# Editing a minibinder against a Francisellaceae YaeF/YiiX amidase

The target is a permuted papain-like amidase of the YaeF/YiiX C92 family, from Francisellaceae.

Target sequence: MLRKGDIIFIVDNTEKNISELSVGYGGYSYYHCALYIGDGEVIEAVSSHGVIQNSLSKYVNYKMLTGRVDETKDFLDRVVLQAKEFLGYGYNDLFLPFTKNKLYCSELIHEAFNQVSDGEYFAQHKLNYIAPNDLEVSQYWIDFYGKHGLKVPQGKSGSHPNNLSLDEKFIKKVFIS

Starting binder sequence: REKTPADYRFFAAWMEKLNQAVGVAERAQELEQKPGGPSGADQVELAELNAELDRLFTQLRQMYADQQAANQ

This is the structural model for those sequences.
């Protein structure tokens, strides 16, 4: 049975975004993650709408992994309340830390748990824009950040659903589809 | 658009079936993760659990497709 505070990881069925990325739990590449808040609903940060509440059923055609942490009901209820405070935030499409009122998908998860734990709950990881078989950052990412007058933030602290799915805080992981 | 009474009935029914599928998946994983691997009897049960999981997700996908069509 799903529980409030479970993390839902979504495998990309299209392969377009995962062919140049690292892999996560079970050797799958996860393009997205969301916080299960009960009653068939999630809070998630999505590129088109920012931080929203939505039905889990929208992902029924995807392969899904559930992740559960070893925390009390009270702790997880507070995580869900904190995530609700982020509703209406924008999407952090540059993946830069400390971006005001914007979050990306795994960043939302980190921040909700961090506020309740008063610290870094899930481990951060160095951002990586170099595909496993490449030696350098792809021209796609150089061009993407270049449009904003920025260098690719290679090696800066951040998060990705792949790394999050491997976090040691998870005591139970179940593929449900 | 705002949720209708039909939307709430859908979410309740869909979620009940999803939680049934989660229970099936959890049991299957328990058998797969036994020390030394699943026994012969466990492998028979595992095949049945995997078939049940496939049936449940076929139904979950159909329910979702029907709900989307009704909201056109």

All structures here are computed models of the binder with its target, so every binding outcome is a prediction rather than a measurement.

## 1. L18E/F57Y

L18E/F57Y is predicted to destabilize the complex severely, and the starting design remains the current lead. Binder L18 originally grazes target L2, L56 and I176, while binder F57 rests against target V60, M64, I176 and S177. The mutant cannot be placed reliably on the target. A carboxylate among nonpolar side chains is a plausible cause, but its effect cannot be separated from that of the tyrosine.

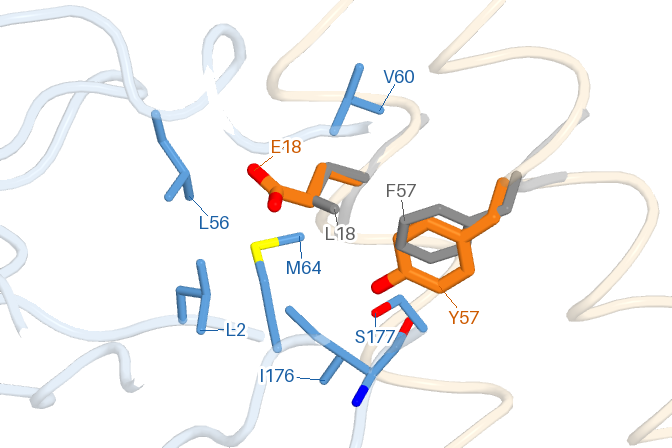
L18E/F57Y laid onto the earlier design's pose, with old side chains in gray, new ones in orange, and target L2, L56, V60, M64, I176 and S177 in blue. The close-ups each come from a single predicted structure, whose polar contacts are dashed; the text counts only contacts that most of the models share.

## 2. W14F

W14F leaves predicted binding about the same and is not kept. Binder W14 lies against target L56, S57 and V60. Phenylalanine retains S57 and V60, and binder L18 takes up the contact with target L56. A smaller aromatic ring apparently covers this patch adequately.

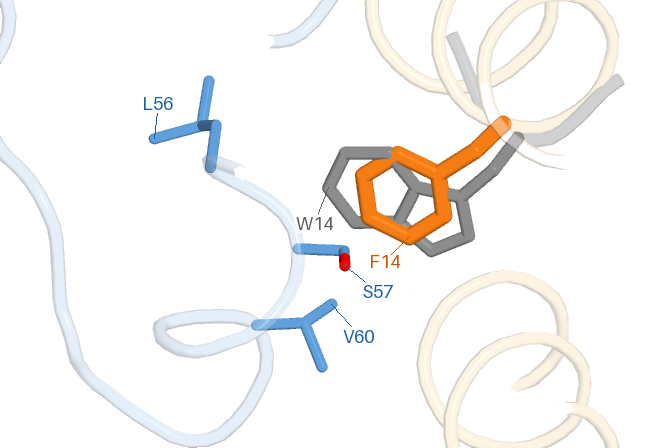
W14F beside target L56, S57 and V60.

## 3. R61Y

With R61Y, the modelled interface deteriorates sharply, so the current lead stands. Binder R61, on helix 2, touches target V60 and N61 and hydrogen-bonds to the V60 backbone. Tyrosine preserves the packing but not the hydrogen bond. Losing that bond with nothing to replace it may be the cost, or the rigid ring may fit less well than a flexible chain.

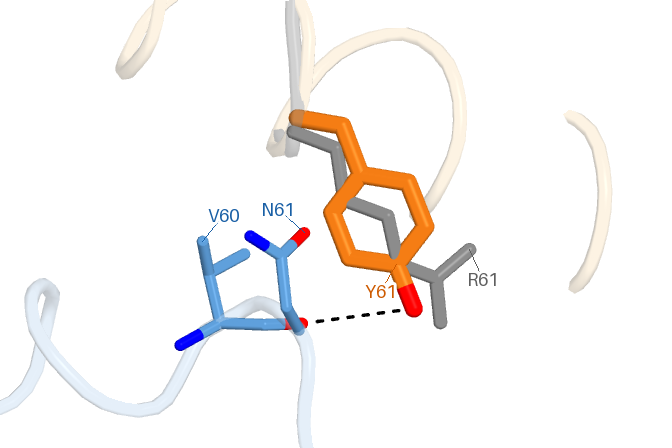
R61Y with target V60 and N61.

## 4. A25I/F57T

A25I/F57T is predicted to weaken binding greatly and is dropped. Binder A25 touches target I176, and isoleucine extends that contact to V174. Threonine at binder 57, however, loses the ring's hold on target V60, M64, I176 and S177. Other contacts shift too, and binder Q29 loses its hydrogen bond to the target K173 backbone. Removing the ring seems the likelier cause, although neither edit is tested alone.

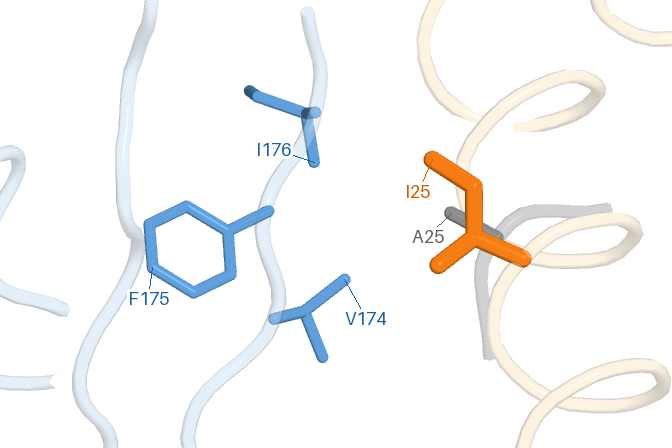
The A25I edit near target V174, F175 and I176.

## 5. L18R

L18R is predicted to destabilize the complex heavily, leaving the current lead in place. Leucine only brushes target L2, L56 and I176, yet with arginine the binder has no dependable placement. The inference is that these nonpolar surroundings cannot accommodate a long, charged side chain. A position with little direct contact can still be very selective.

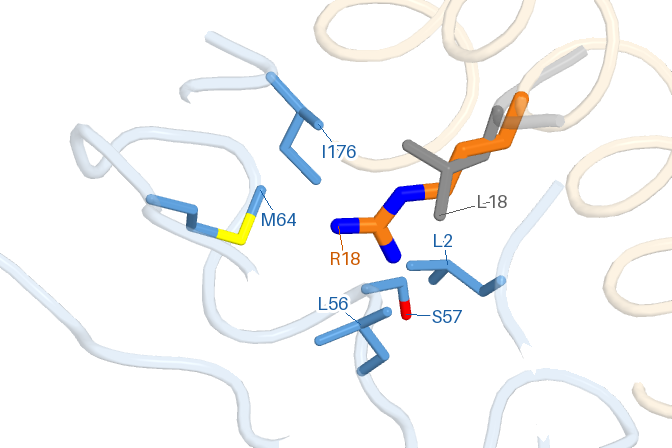
L18R superimposed on the earlier design's pose, among target L2, L56, S57, M64 and I176.

## 6. E26L

The E26L mutant shows a large loss in predicted binding and is set aside. Binder E26 forms a salt bridge with target K172, hydrogen-bonds to the target M1 backbone, and lies against K172 and V174. Leucine keeps only the packing, which suggests that the carboxylate's polar interactions are what make this position valuable.

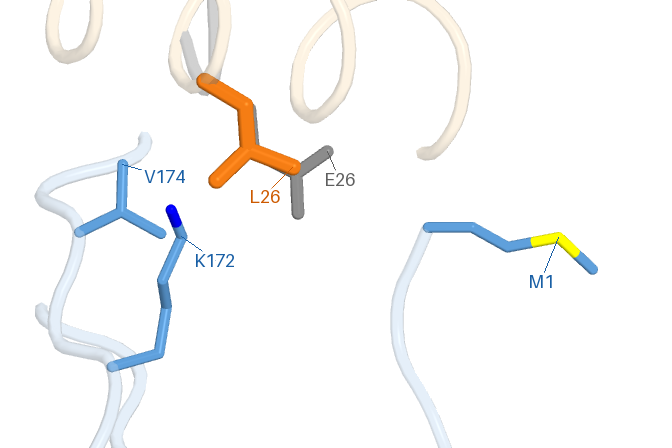
E26L next to target M1, K172 and V174.

## 7. F57W/Q59E

F57W/Q59E is predicted to strengthen binding and becomes the current lead. Binder W57 covers target V60, M64, I176 and S177 as phenylalanine does, and adds a hydrogen bond to the I176 backbone. Unlike a phenyl ring, an indole has an NH to donate.

Binder position 59 has no lasting target contact as either residue, so tryptophan is the more plausible contributor, though the edits are not separated. The gain comes even as binder N19 loses target M1 and L2, and binder M15 trades target Y36 for D39.

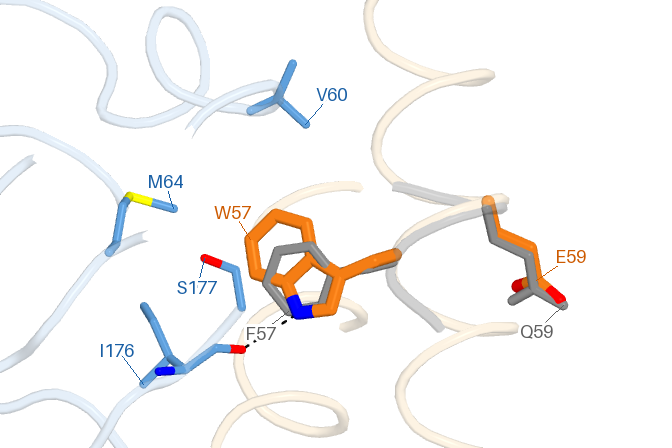
F57W/Q59E, with target V60, M64, I176 and S177.

## 8. W14H

W14H makes the modelled interface deteriorate markedly and is rejected. Histidine keeps target S57 but loses L56 and V60, while binder R61 gains contact with target N61. Since phenylalanine also gives up L56 without penalty, the trouble probably lies in a smaller, more polar ring that leaves V60 less covered.

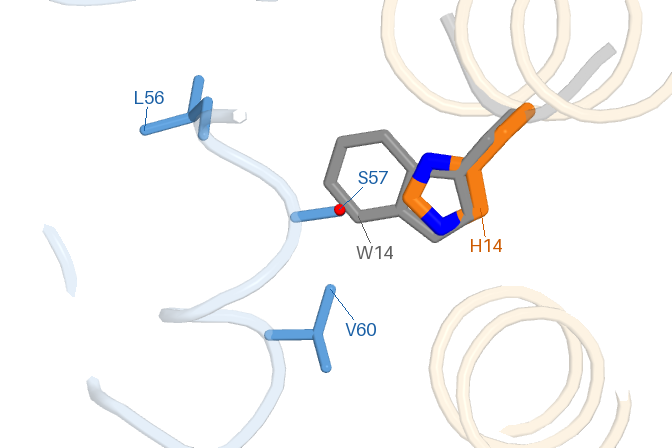
W14H alongside target L56, S57 and V60.

## 9. L53H/R61E

L53H/R61E has little net effect on predicted binding, and neither edit is carried forward. Binder L53 scarcely reaches target I176, whereas histidine hydrogen-bonds to its backbone and touches S177. Glutamate at binder 61 loses arginine's bond to the target V60 backbone and only skims V60 and N61.

Meanwhile, binder W57 switches its hydrogen bond from target I176 to V60. Both backbone sites therefore still have partners, which may explain why replacing R61 is tolerated here but not in R61Y.

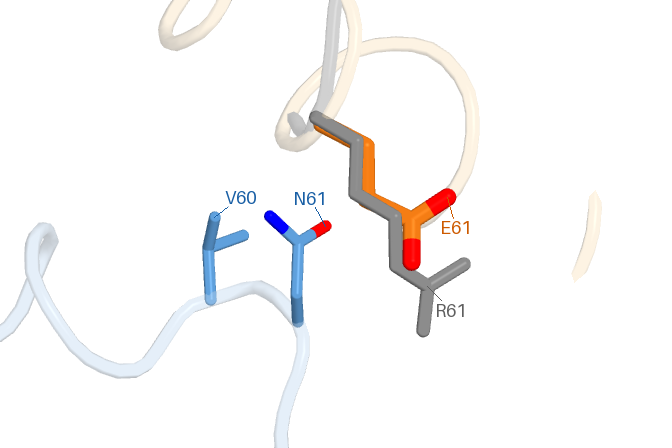
The R61E edit beside target V60 and N61.

## 10. A25W/W57L

A25W/W57L is predicted to destabilize the complex greatly and is discarded. In the current lead, binder A25 sits against target I176, and binder W57 spans target V60, M64, I176 and S177. No trustworthy arrangement emerges for the mutant. Crowding at 25, loss of the aromatic surface at 57, or both could be responsible.

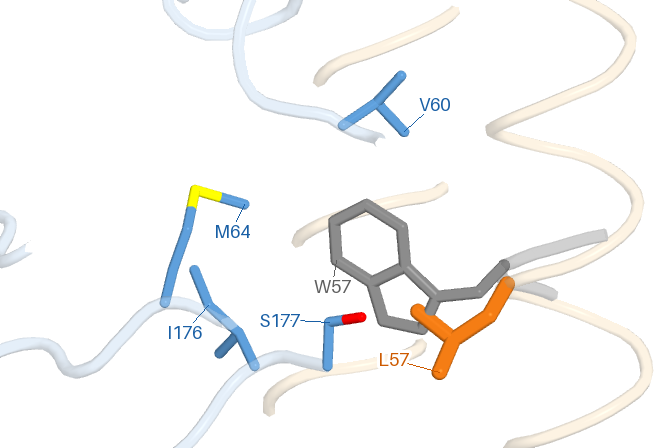
The W57L edit with target V60, M64, I176 and S177.

## 11. W14Y

With W14Y, the predicted stability of the complex holds steady, and the current lead keeps tryptophan. Tyrosine contacts target S57 and V60 but not L56, and binder N19 regains target M1. Together with W14F and W14H, this suggests that position 14 needs a ring large and hydrophobic enough to cover target V60.

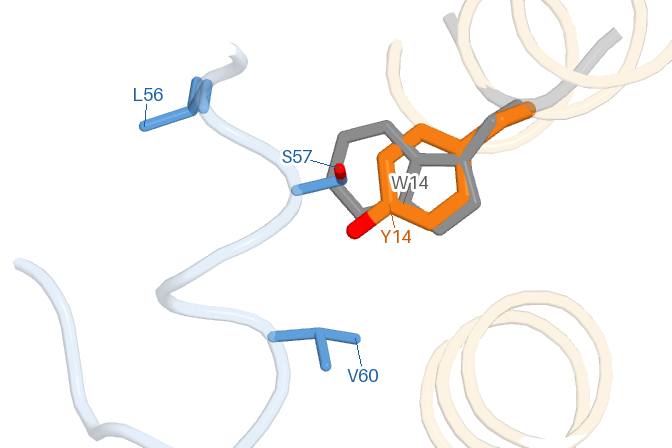
W14Y near target L56, S57 and V60.

## 12. Q33V

Q33V makes no appreciable difference to predicted binding and is not adopted. Binder Q33 only just reaches target Y25, and valine has no persistent contact. Binder Y64 also loses target K58 without evident cost, so both contacts appear peripheral.

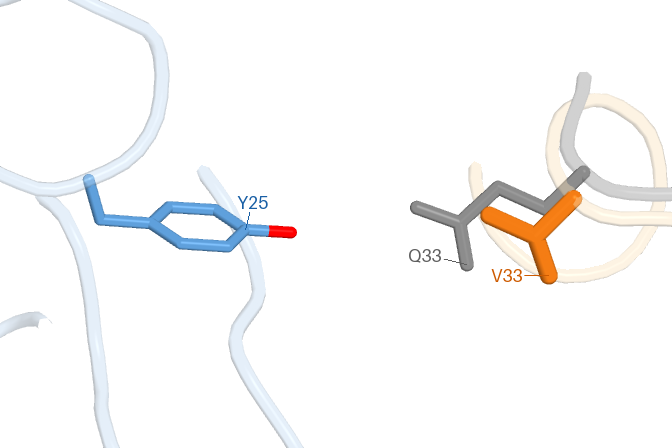
Q33V and target Y25.

## 13. F11Q

F11Q improves the modelled interface and joins F57W/Q59E in the current lead. Binder F11 simply rests on target S55. Glutamine instead hydrogen-bonds to S55 and to the backbones of target D39 and G40. An amide can both donate and accept hydrogen bonds, so it probably suits this polar patch better than a nonpolar ring does.

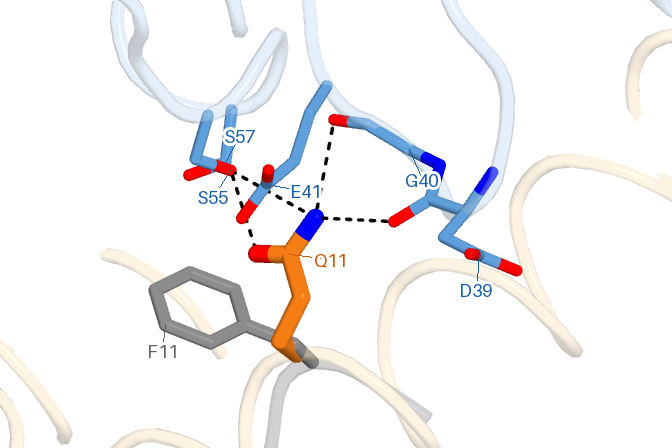
F11Q among target D39, G40, E41, S55 and S57.

## 14. A25E/E26R

A25E/E26R is predicted to weaken binding substantially, and the current lead is retained. Binder E25 still touches target I176, but brings a charge to a nonpolar side chain. Arginine at binder 26 replaces the salt bridge to target K172 with neighbouring positive charges and loses target M1 and V174. Among other shifts, binder W57 loses its bond to the target I176 backbone. Repulsion is a likely contributor, consistent with E26L in favoring an acid at 26, but A25E may share the blame.

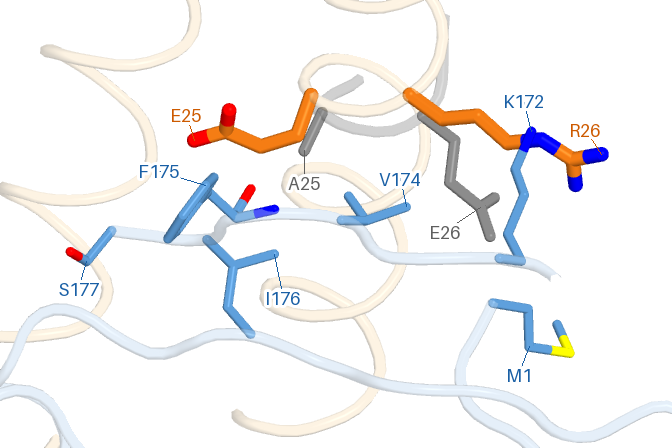
A25E/E26R with target M1, K172, V174, F175, I176 and S177.

## 15. Q29W

Under Q29W, predicted binding is essentially unchanged, so glutamine stays. Both residues hydrogen-bond to the target K173 backbone and touch V174. Tryptophan also reaches target K172, but binder E26 loses its contact with target V174. The extra bulk seems to redistribute packing without a net benefit.

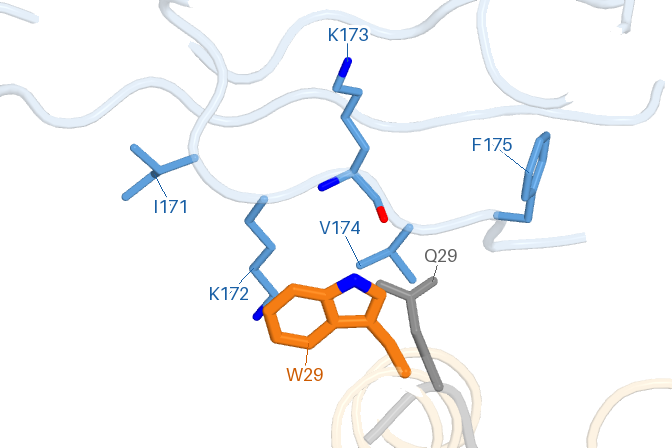
Q29W beside target residues I171 to F175.

## 16. Q11D

Q11D is predicted to destabilize the complex considerably and is not kept. Aspartate loses glutamine's hydrogen bonds to target D39, G40 and S55 and finds no steady partner. The salt bridge from binder K3 to target E41 also disappears, as does the contact of binder W14 with target L56. Aspartate is shorter, lacks a side-chain donor and may be repelled by target D39 and E41, so polarity alone appears insufficient.

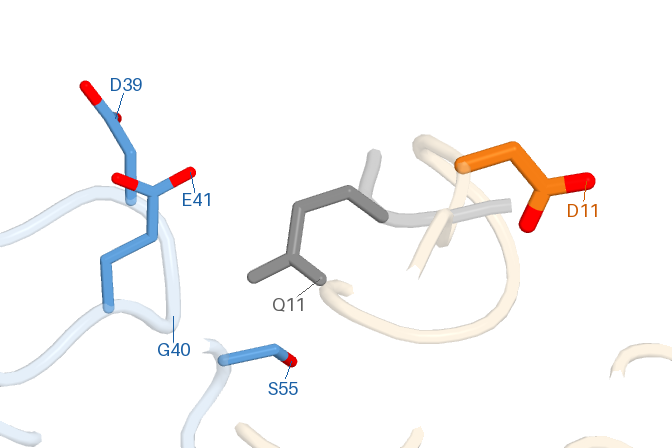
Q11D near target D39, G40, E41 and S55.

## 17. Q33M

Q33M leaves the modelled interface about as favorable as before, and the current lead is unchanged. Methionine gives up glutamine's faint touch on target Y25 and settles on nothing else. As with valine, a hydrophobic side chain seems to have little to gain here.

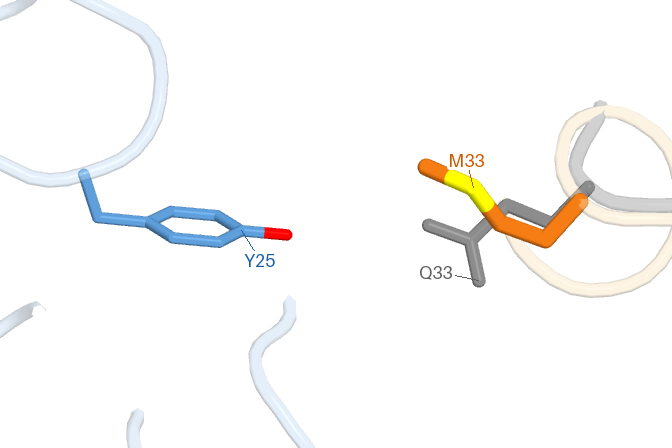
Q33M with target Y25.

## The final design

The best design overall is mutant 13, which carries F11Q/F57W/Q59E. It is predicted to bind more strongly than the starting design, and its interface is modelled with confidence.

Final binder sequence: REKTPADYRFQAAWMEKLNQAVGVAERAQELEQKPGGPSGADQVELAELNAELDRLWTELRQMYADQQAANQ

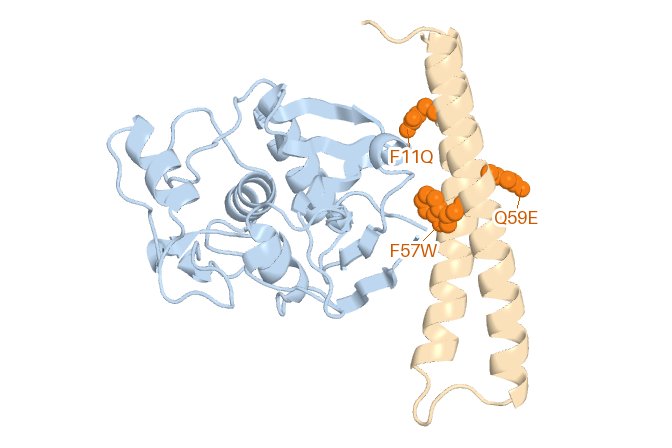
The whole final complex, with the target in pale blue, the binder in pale orange and the F11Q/F57W/Q59E side chains as orange spheres.

## What this target wants from a binder

The predictions favor aromatic cover of the target's nonpolar surface around V60, M64 and I176. At binder 57 they favor a large ring, with the best design using a tryptophan that also bonds to the target backbone. At binder 14, tryptophan, phenylalanine and tyrosine serve about equally. Binder L18 is best left nonpolar, and A25 is safest small, although it is only ever changed alongside another edit.

Around this core, the models favor well-matched polar groups: glutamine at binder 11 for target D39, G40 and S55, glutamate at binder 26 for target K172 and M1, and a donor such as binder R61 for the target V60 backbone. Binder 29 accepts glutamine or tryptophan, both bonding to target K173, while binder 33 is indifferent to the edits tried.

The predictions argue against a charge at binder 18, histidine at 14, aspartate at 11, tyrosine at 61 and removal of the acid at 26. On the evidence of paired edits, they also disfavor smaller, nonaromatic side chains at 57.